# Side-chain replacements in a minibinder for a streptococcal Rgg domain

A phenylalanine on a target helix, flanked by leucines, marked the binding site on this Streptococcus protein, an HTH-type transcriptional regulator Rgg C-terminal domain-containing protein. All structures and binding outcomes described here were computed, and none was measured.

Target sequence: MNTKTISLLYRAVINKTRHFLKTDMGTHRVIPLYLFNLELLLKNNLLDSAQFFIDDLENLLTRQGYYFEKNYLLFLKGIYLIKTNQVELGKKECSKAMRICKEYNDSDTIEKLSKTFKSDFVI

Starting minibinder, 92 residues: MKKRPLTEEEIDEIVEEFRRALEEKKAAGEGSFDVYKELATRAVAKAANEEQILRLLAKIFDVIDEVGWEALFSDEELEEKRRRYGKPGELQ

Structure prediction before any mutation:
């Protein structure tokens, strides 16, 4: 895969969604889209593309009120770390994210993440 | 076992299937983020490699831009967000 192809997807997503980031409502809508795209990239081992979305999401989620989104990203960052050979650190982050889901009784998120990343998530 | 690469015609057919499904949901007022996730996942699953996955995703976002971003959300979901943020928003 070449750098041009990765840059094209990143530019397409960012350019078409940038105007939503100017309002809280638009940002609220775009963040789930970015998280889903990151999940899809990690599931398919598109790690260079995933890194771009992780970096952008970390910046966006410094804003207040995105508690569940921050935790979801924490899990996905853990998966990224596992897939980039930082296995123990990645498992630590994934476990932290799952513990937080349990504290909030978010069984749907626990089930989804466990099923989606079953082969990577052995804890 | 590797899947064979999709032809340009097959890629176009996948993207048009996504467009038709999204337009149908928009016209019915039944758009939602879950529908987008299902349709995008099915489209990507047909790709043989990373390059085709990324091409399909880029083309899918072009379709959403043409159809209208409001098609990713139900009317009920949009109304709830407007009440929560206190101001009507444009999805375009």
């Amino acid at each position: 895969m070449n750098t041009k192809t990765i840059s094209l997807l990143y530019r397409a997503v960012i350019n078409k969604t940038r105007h939503f980031l100017k309002t809280d409502m638009g940002t609220h809508r775009v963040i789930p889209l970015y998280l889903f795209n990151l999940e899809l990239l990690l599931k398919n081992n598109l790690l260079d593309s995933a890194q771009f979305f992780i970096d952008d999401l970390e910046n966006l989620l410094t804003r207040q009120g995105y508690y569940f989104e921050k935790n979801y990203l924490l899990f996905l960052k853990g998966i990224y770390l596992i897939k980039t050979n930082q296995v123990e650190l990645g498992k630590k982050e994934c476990s932290k994210a799952m513990r937080i889901c349990k504290e909030y009784n978010d069984s749907d998120t626990i089930e989804k993440l466990s099923k989606t990343f079953k082969s990577d998530f052995v804890i | 076992m590797k899947k064979r690469p999709l032809t340009e015609e097959e890629i176009d057919e996948i993207v048009e299937e996504f467009r038709r499904a999204l337009e149908e949901k928009k016209a019915a007022g039944e758009g939602s983020f879950d529908v987008y996730k299902e349709l995008a996942t099915r489209a990507v699953a047909k790709a043989a490699n990373e390059e085709q996955i990324l091409r399909l995703l880029a083309k899918i976002f072009d379709v959403i831009d043409e159809v209208g971003w409001e098609a990713l959300f139900s009317d009920e979901e949009l109304e709830e967000k407007r009440r929560r943020y206190g101001k009507p928003g444009e999805l375009q």

That phenylalanine, target F36, lay against F33, Y36 and K37 of the binder's second helix. The binder's third helix covered target L9, V13 and L46, and the following loop reached target F20 and R29. Each round began from the baseline, the best design up to that point.

## Round 1: A28K

Replacing A28 in binder helix 1 with lysine made predicted binding stronger, and the change was kept. Neither side chain touched the target consistently. The pose shifted, bringing binder L78 against target R29 and binder K87 against target Y67, so the benefit was probably indirect.

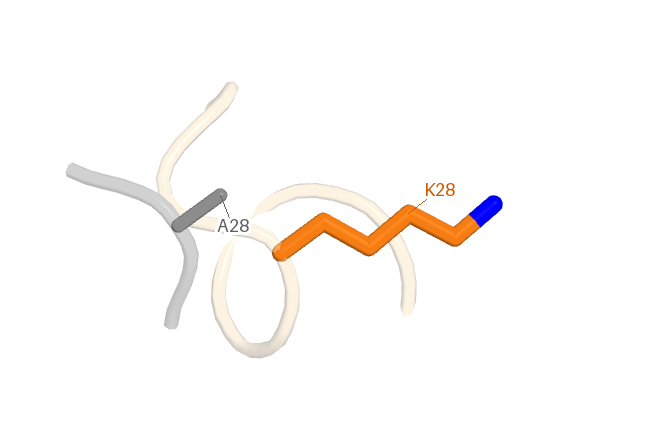
A28K, with no target residue near enough to draw; close-ups show old side chains in gray, new ones in orange and target residues in blue. Here and below, any dashes link polar atoms that lie close in one sampled model; the text follows the consensus of the predictions, so the two can differ.

## Round 2: T41S

T41S, in helix 2, was expected to reduce affinity and was dropped. Threonine had rested against target L40, whereas serine only grazed target F36. Losing a methyl group plausibly left this hydrophobic patch less well covered.

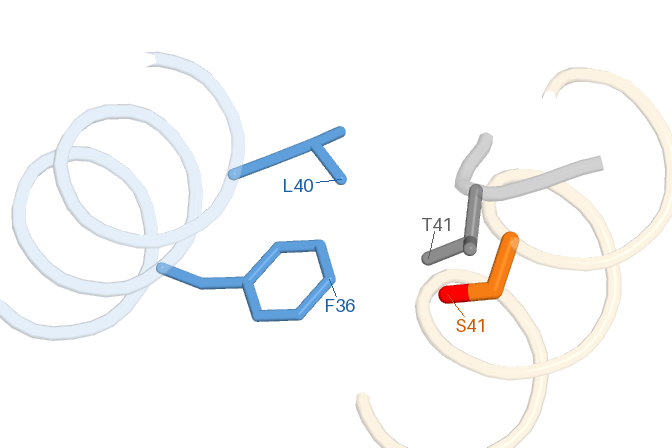
T41S beside target F36 and L40.

## Round 3: Y85M, G86L and K87Q

Together, the C-terminal loop replacements Y85M, G86L and K87Q strengthened predicted binding and entered the baseline. Binder Y85 had nestled among target residues including F68 and Y104 and hydrogen-bonded to D106; methionine merely brushed target H28, G65 and Y66. The backbone hydrogen bond from binder G86 to target Y104 disappeared, as did the contact of position 87 with target Y67.

These losses did not explain the improvement. New packing of binder A40 on target F36 and binder A58 on target L8 may have contributed, but no single replacement could be credited.

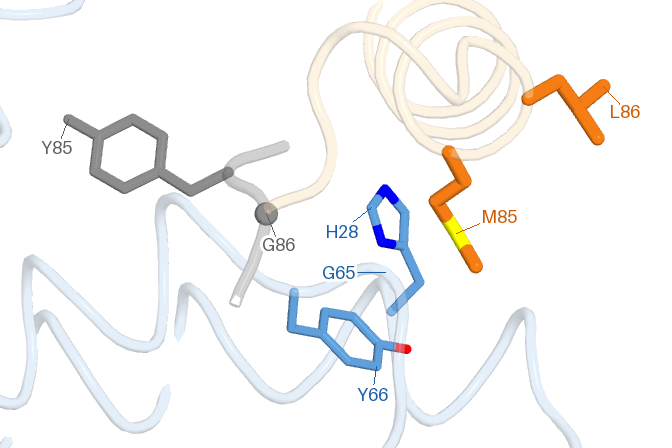
Y85M and G86L near target H28, G65 and Y66, with the old binder overlaid on the new pose.

## Round 4: L57Y, D65W and W69I

Predicted binding was far weaker with L57Y, D65W and W69I, so the baseline stood. In helix 3, Y57 retained leucine's contacts with target L9 and L40 and added hydrogen bonds to N37, while W65 reached beyond target K16 to H19 and F20. In the loop, I69 held target F20 and L33 but lost tryptophan's reach to K16 and T17. Either extra bulk on the helix or the smaller loop residue could have been responsible.

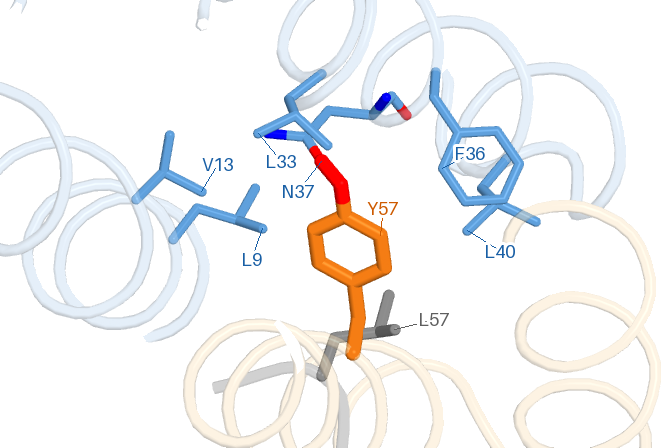
L57Y among target L9, V13, L33, F36, N37 and L40.

## Round 5: K81L

The helix 4 replacement K81L weakened predicted binding and was discarded. Lysine had skimmed target H28 and P32, and leucine settled against P32. The pose moved, however, separating binder A40 from target F36 and binder I53 from target N44. Contacts gained elsewhere apparently did not compensate.

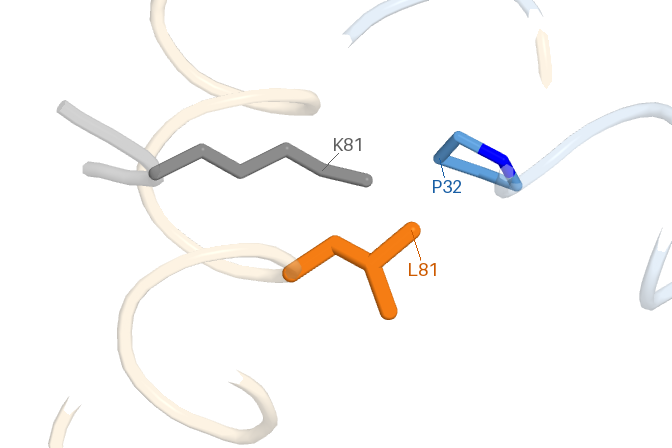
K81L beside target P32, with the old binder overlaid on the new pose.

## Round 6: F61V

F61V, in helix 3, was expected to enhance affinity and was carried forward. Phenylalanine had contacted target L9, V13, L33 and N37; valine touched V13 and K16. Meanwhile, binder F33 gained contact with target F36, and binder D75 formed a salt bridge with target R29. The smaller side chain may have let the surrounding interface seat better.

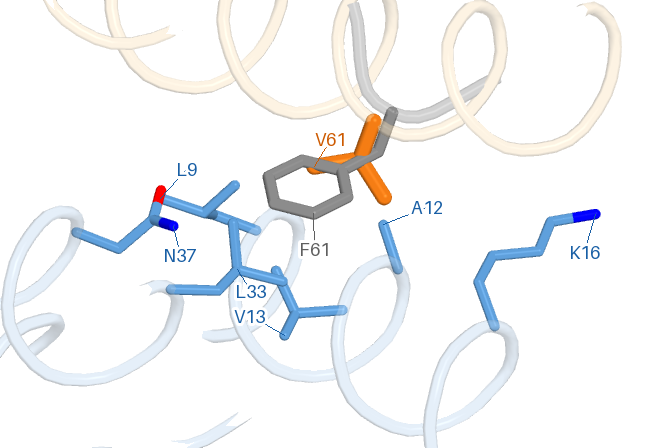
F61V with target L9, A12, V13, K16, L33 and N37.

## Round 7: L86G

Restoring the loop glycine with L86G left predicted binding about the same, and leucine stayed. Neither residue made lasting contact with the target, which suggested that this side chain mattered little.

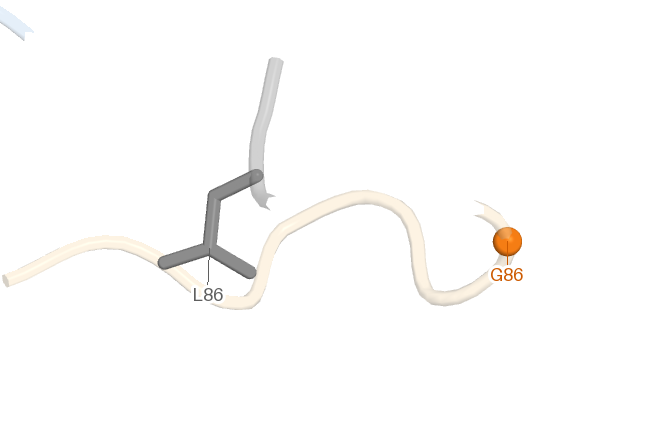
L86G, with the old binder overlaid on the new pose and no target residue near enough to draw.

## Round 8: D62E

D62E, in helix 3, had little effect on expected affinity and was not adopted. Aspartate had scarcely reached target K16, and the longer glutamate formed a salt bridge with it. Binder D65 already lay against that lysine, perhaps making another acidic partner redundant.

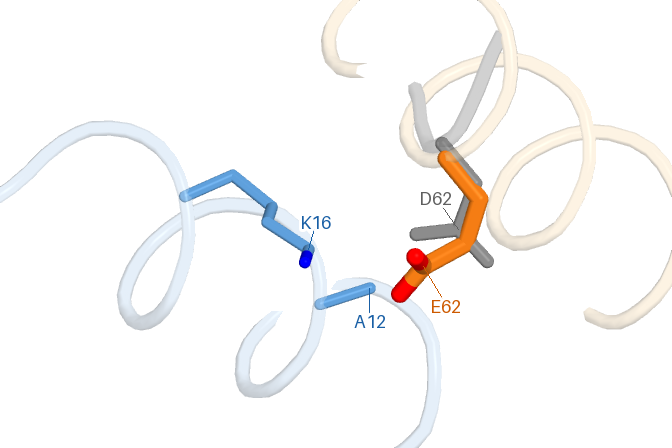
D62E near target A12 and K16.

## Round 9: Q87M

With Q87M in the C-terminal loop, predicted binding was essentially unchanged, and the baseline remained. Glutamine had only grazed target Y104, and methionine found no stable partner for its hydrophobic side chain.

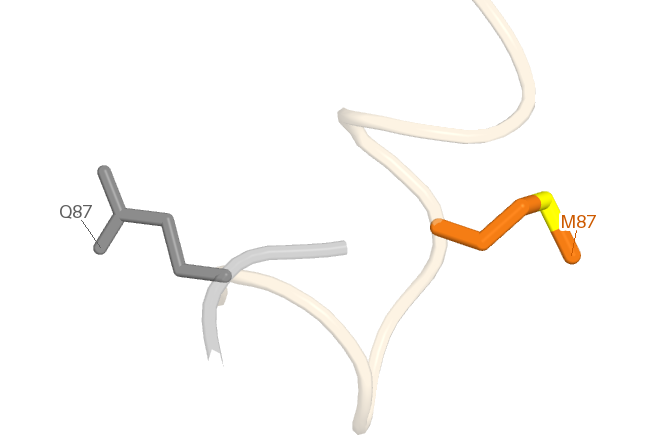
Q87M, with the old binder overlaid on the new pose and no target residue within drawing range.

## Round 10: E50D, W69I and L86G

The combination of E50D, W69I and L86G was expected to reduce affinity and was set aside. In helix 3, the shorter D50 kept target L46 but lost M1. Loop residue I69 stayed on target F20 while exchanging T17 and L33 for R29 and V30, and the pose shifted. Position 86 remained out of contact. Since L86G alone had been neutral, the other replacements were the likelier causes.

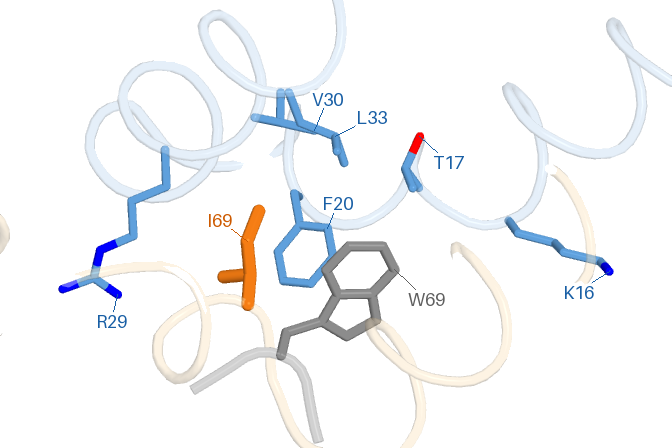
W69I with target K16, T17, F20, R29, V30 and L33.

## Round 11: K37L

K37L, in helix 2, made predicted binding much weaker, so lysine was retained. Leucine preserved the contact with target F36 and removed a positive charge from beside target K112, which might have seemed helpful. These local contacts did not explain the result, although farther away binder E51 and L54 both lost target T5.

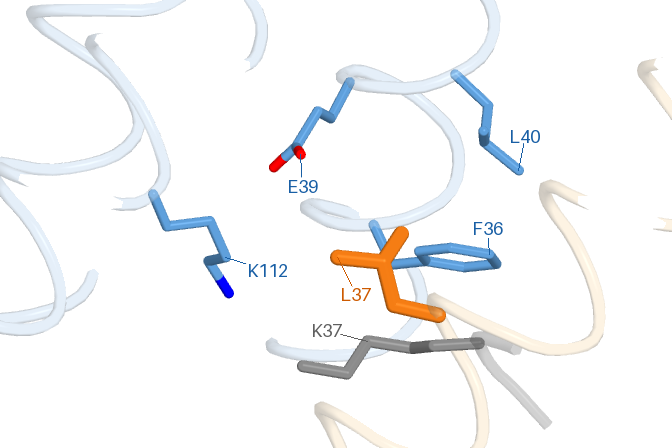
K37L near target F36, E39, L40 and K112.

## Round 12: W69L

On its own, the loop replacement W69L was expected to reduce affinity greatly, and it was rejected. Tryptophan had spanned target T17, F20 and L33, whereas leucine met F20 and R29. The pose shifted, breaking the hydrogen bond from binder Y36 to target N37 and lifting binder L57 off target L9 and L40. The broad indole ring probably helped position the binder, consistent with both rounds containing W69I.

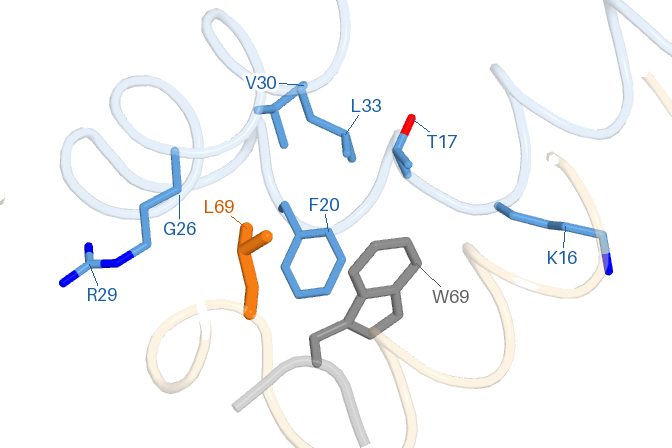
W69L with target K16, T17, F20, G26, R29, V30 and L33.

## Round 13: R82Q

Predicted binding hardly moved with R82Q in helix 4, and arginine stayed. It had hydrogen-bonded to target H28 and formed a salt bridge with target E69, while glutamine only brushed H28. New packing of binder L78 against target M25 and H28 may have offset the loss.

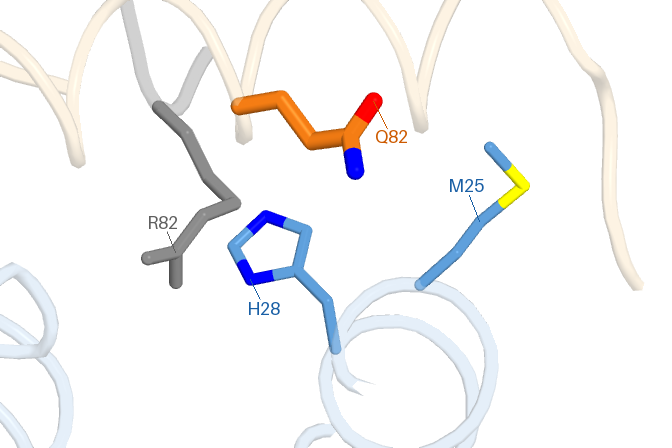
R82Q near target M25 and H28, with the old binder overlaid on the new pose.

## Round 14: A40I, D65E and L86E

A40I, D65E and L86E together gave far weaker predicted binding and were not kept. In helix 2, I40 added target L40 to alanine's contact with F36. In helix 3, E65 gave up aspartate's salt bridge to target K16 and only skimmed H19. Loop position 86 still had no steady partner, and binder L54 lost target M1, T5 and L46. Crowding at position 40 and the broken salt bridge were both plausible causes, but neither was isolated.

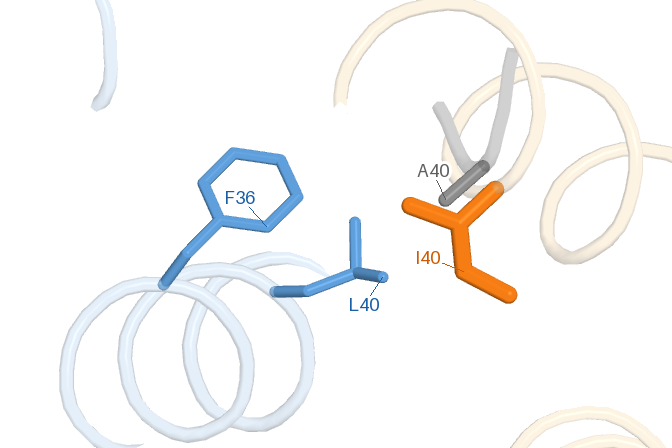
A40I beside target F36 and L40.

## Round 15: K37E

Reversing the helix 2 charge with K37E was expected to reduce affinity sharply, and the baseline held. Glutamate kept the packing on target F36 and turned the like-charge pairing with target K112 into a salt bridge, while binder A58 lost target L8. The contacts again offered no clear explanation. Taken with K37L, the result suggested a role for lysine beyond its visible partners.

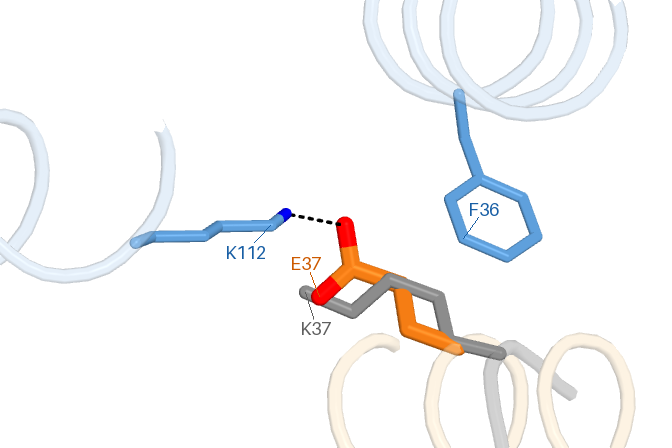
K37E with target F36 and K112.

## Round 16: P88E

The loop replacement P88E left expected affinity about level, and proline was kept. Proline had leaned on target Y104, whereas glutamate only grazed target F68. A new salt bridge between binder K81 and target E69 may have balanced the lost packing.

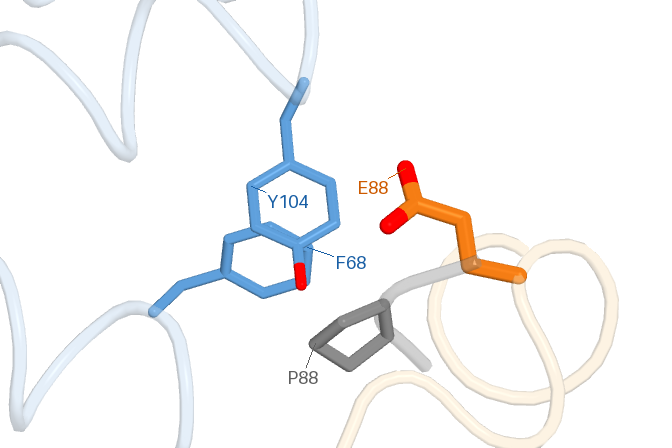
P88E near target F68 and Y104, with the old binder overlaid on the new pose.

## The design with A28K, F61V, Y85M, G86L and K87Q

The baseline established in round 6 was the best overall. Its predicted binding was far stronger than that of the starting design, and its interface was modelled with confidence.

Final sequence: MKKRPLTEEEIDEIVEEFRRALEEKKAKGEGSFDVYKELATRAVAKAANEEQILRLLAKIVDVIDEVGWEALFSDEELEEKRRRMLQPGELQ

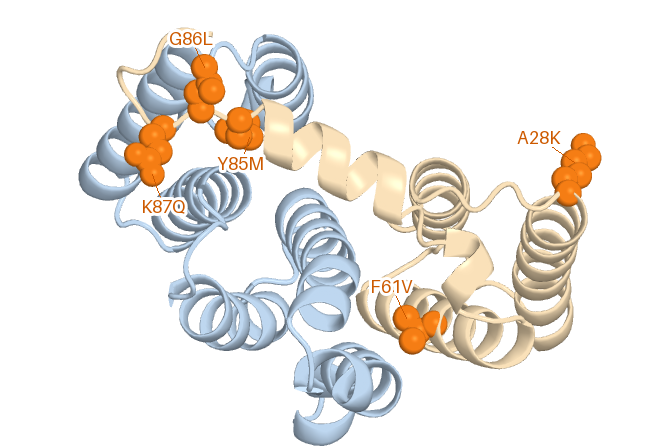
The final complex, with the target pale blue, the binder pale orange and side chains that differ from the start as orange spheres.

## What the predictions favored

The favored interface was largely hydrophobic. Binder F33, Y36, K37 and a small A40 surrounded target F36, while aliphatic I53, L54 and L57 covered the patch around target L9, L40 and L46. Polar links joined binder Y36 to target N37, binder D65 to target K16 and binder D75 to target R29, though none was tested alone.

The clearest preferences on the binder were tryptophan at 69, lysine at 37 despite the neighboring positive charge, and valine over phenylalanine at 61. The predictions also favored threonine at 41 and lysine at 28 and 81, while single replacements at 62, 82 and 86 to 88 made little difference. They argued against shrinking W69 or exchanging K37 for leucine or glutamate and, less certainly, against adding bulk at 40, 57 or 65, which was tried only in combinations.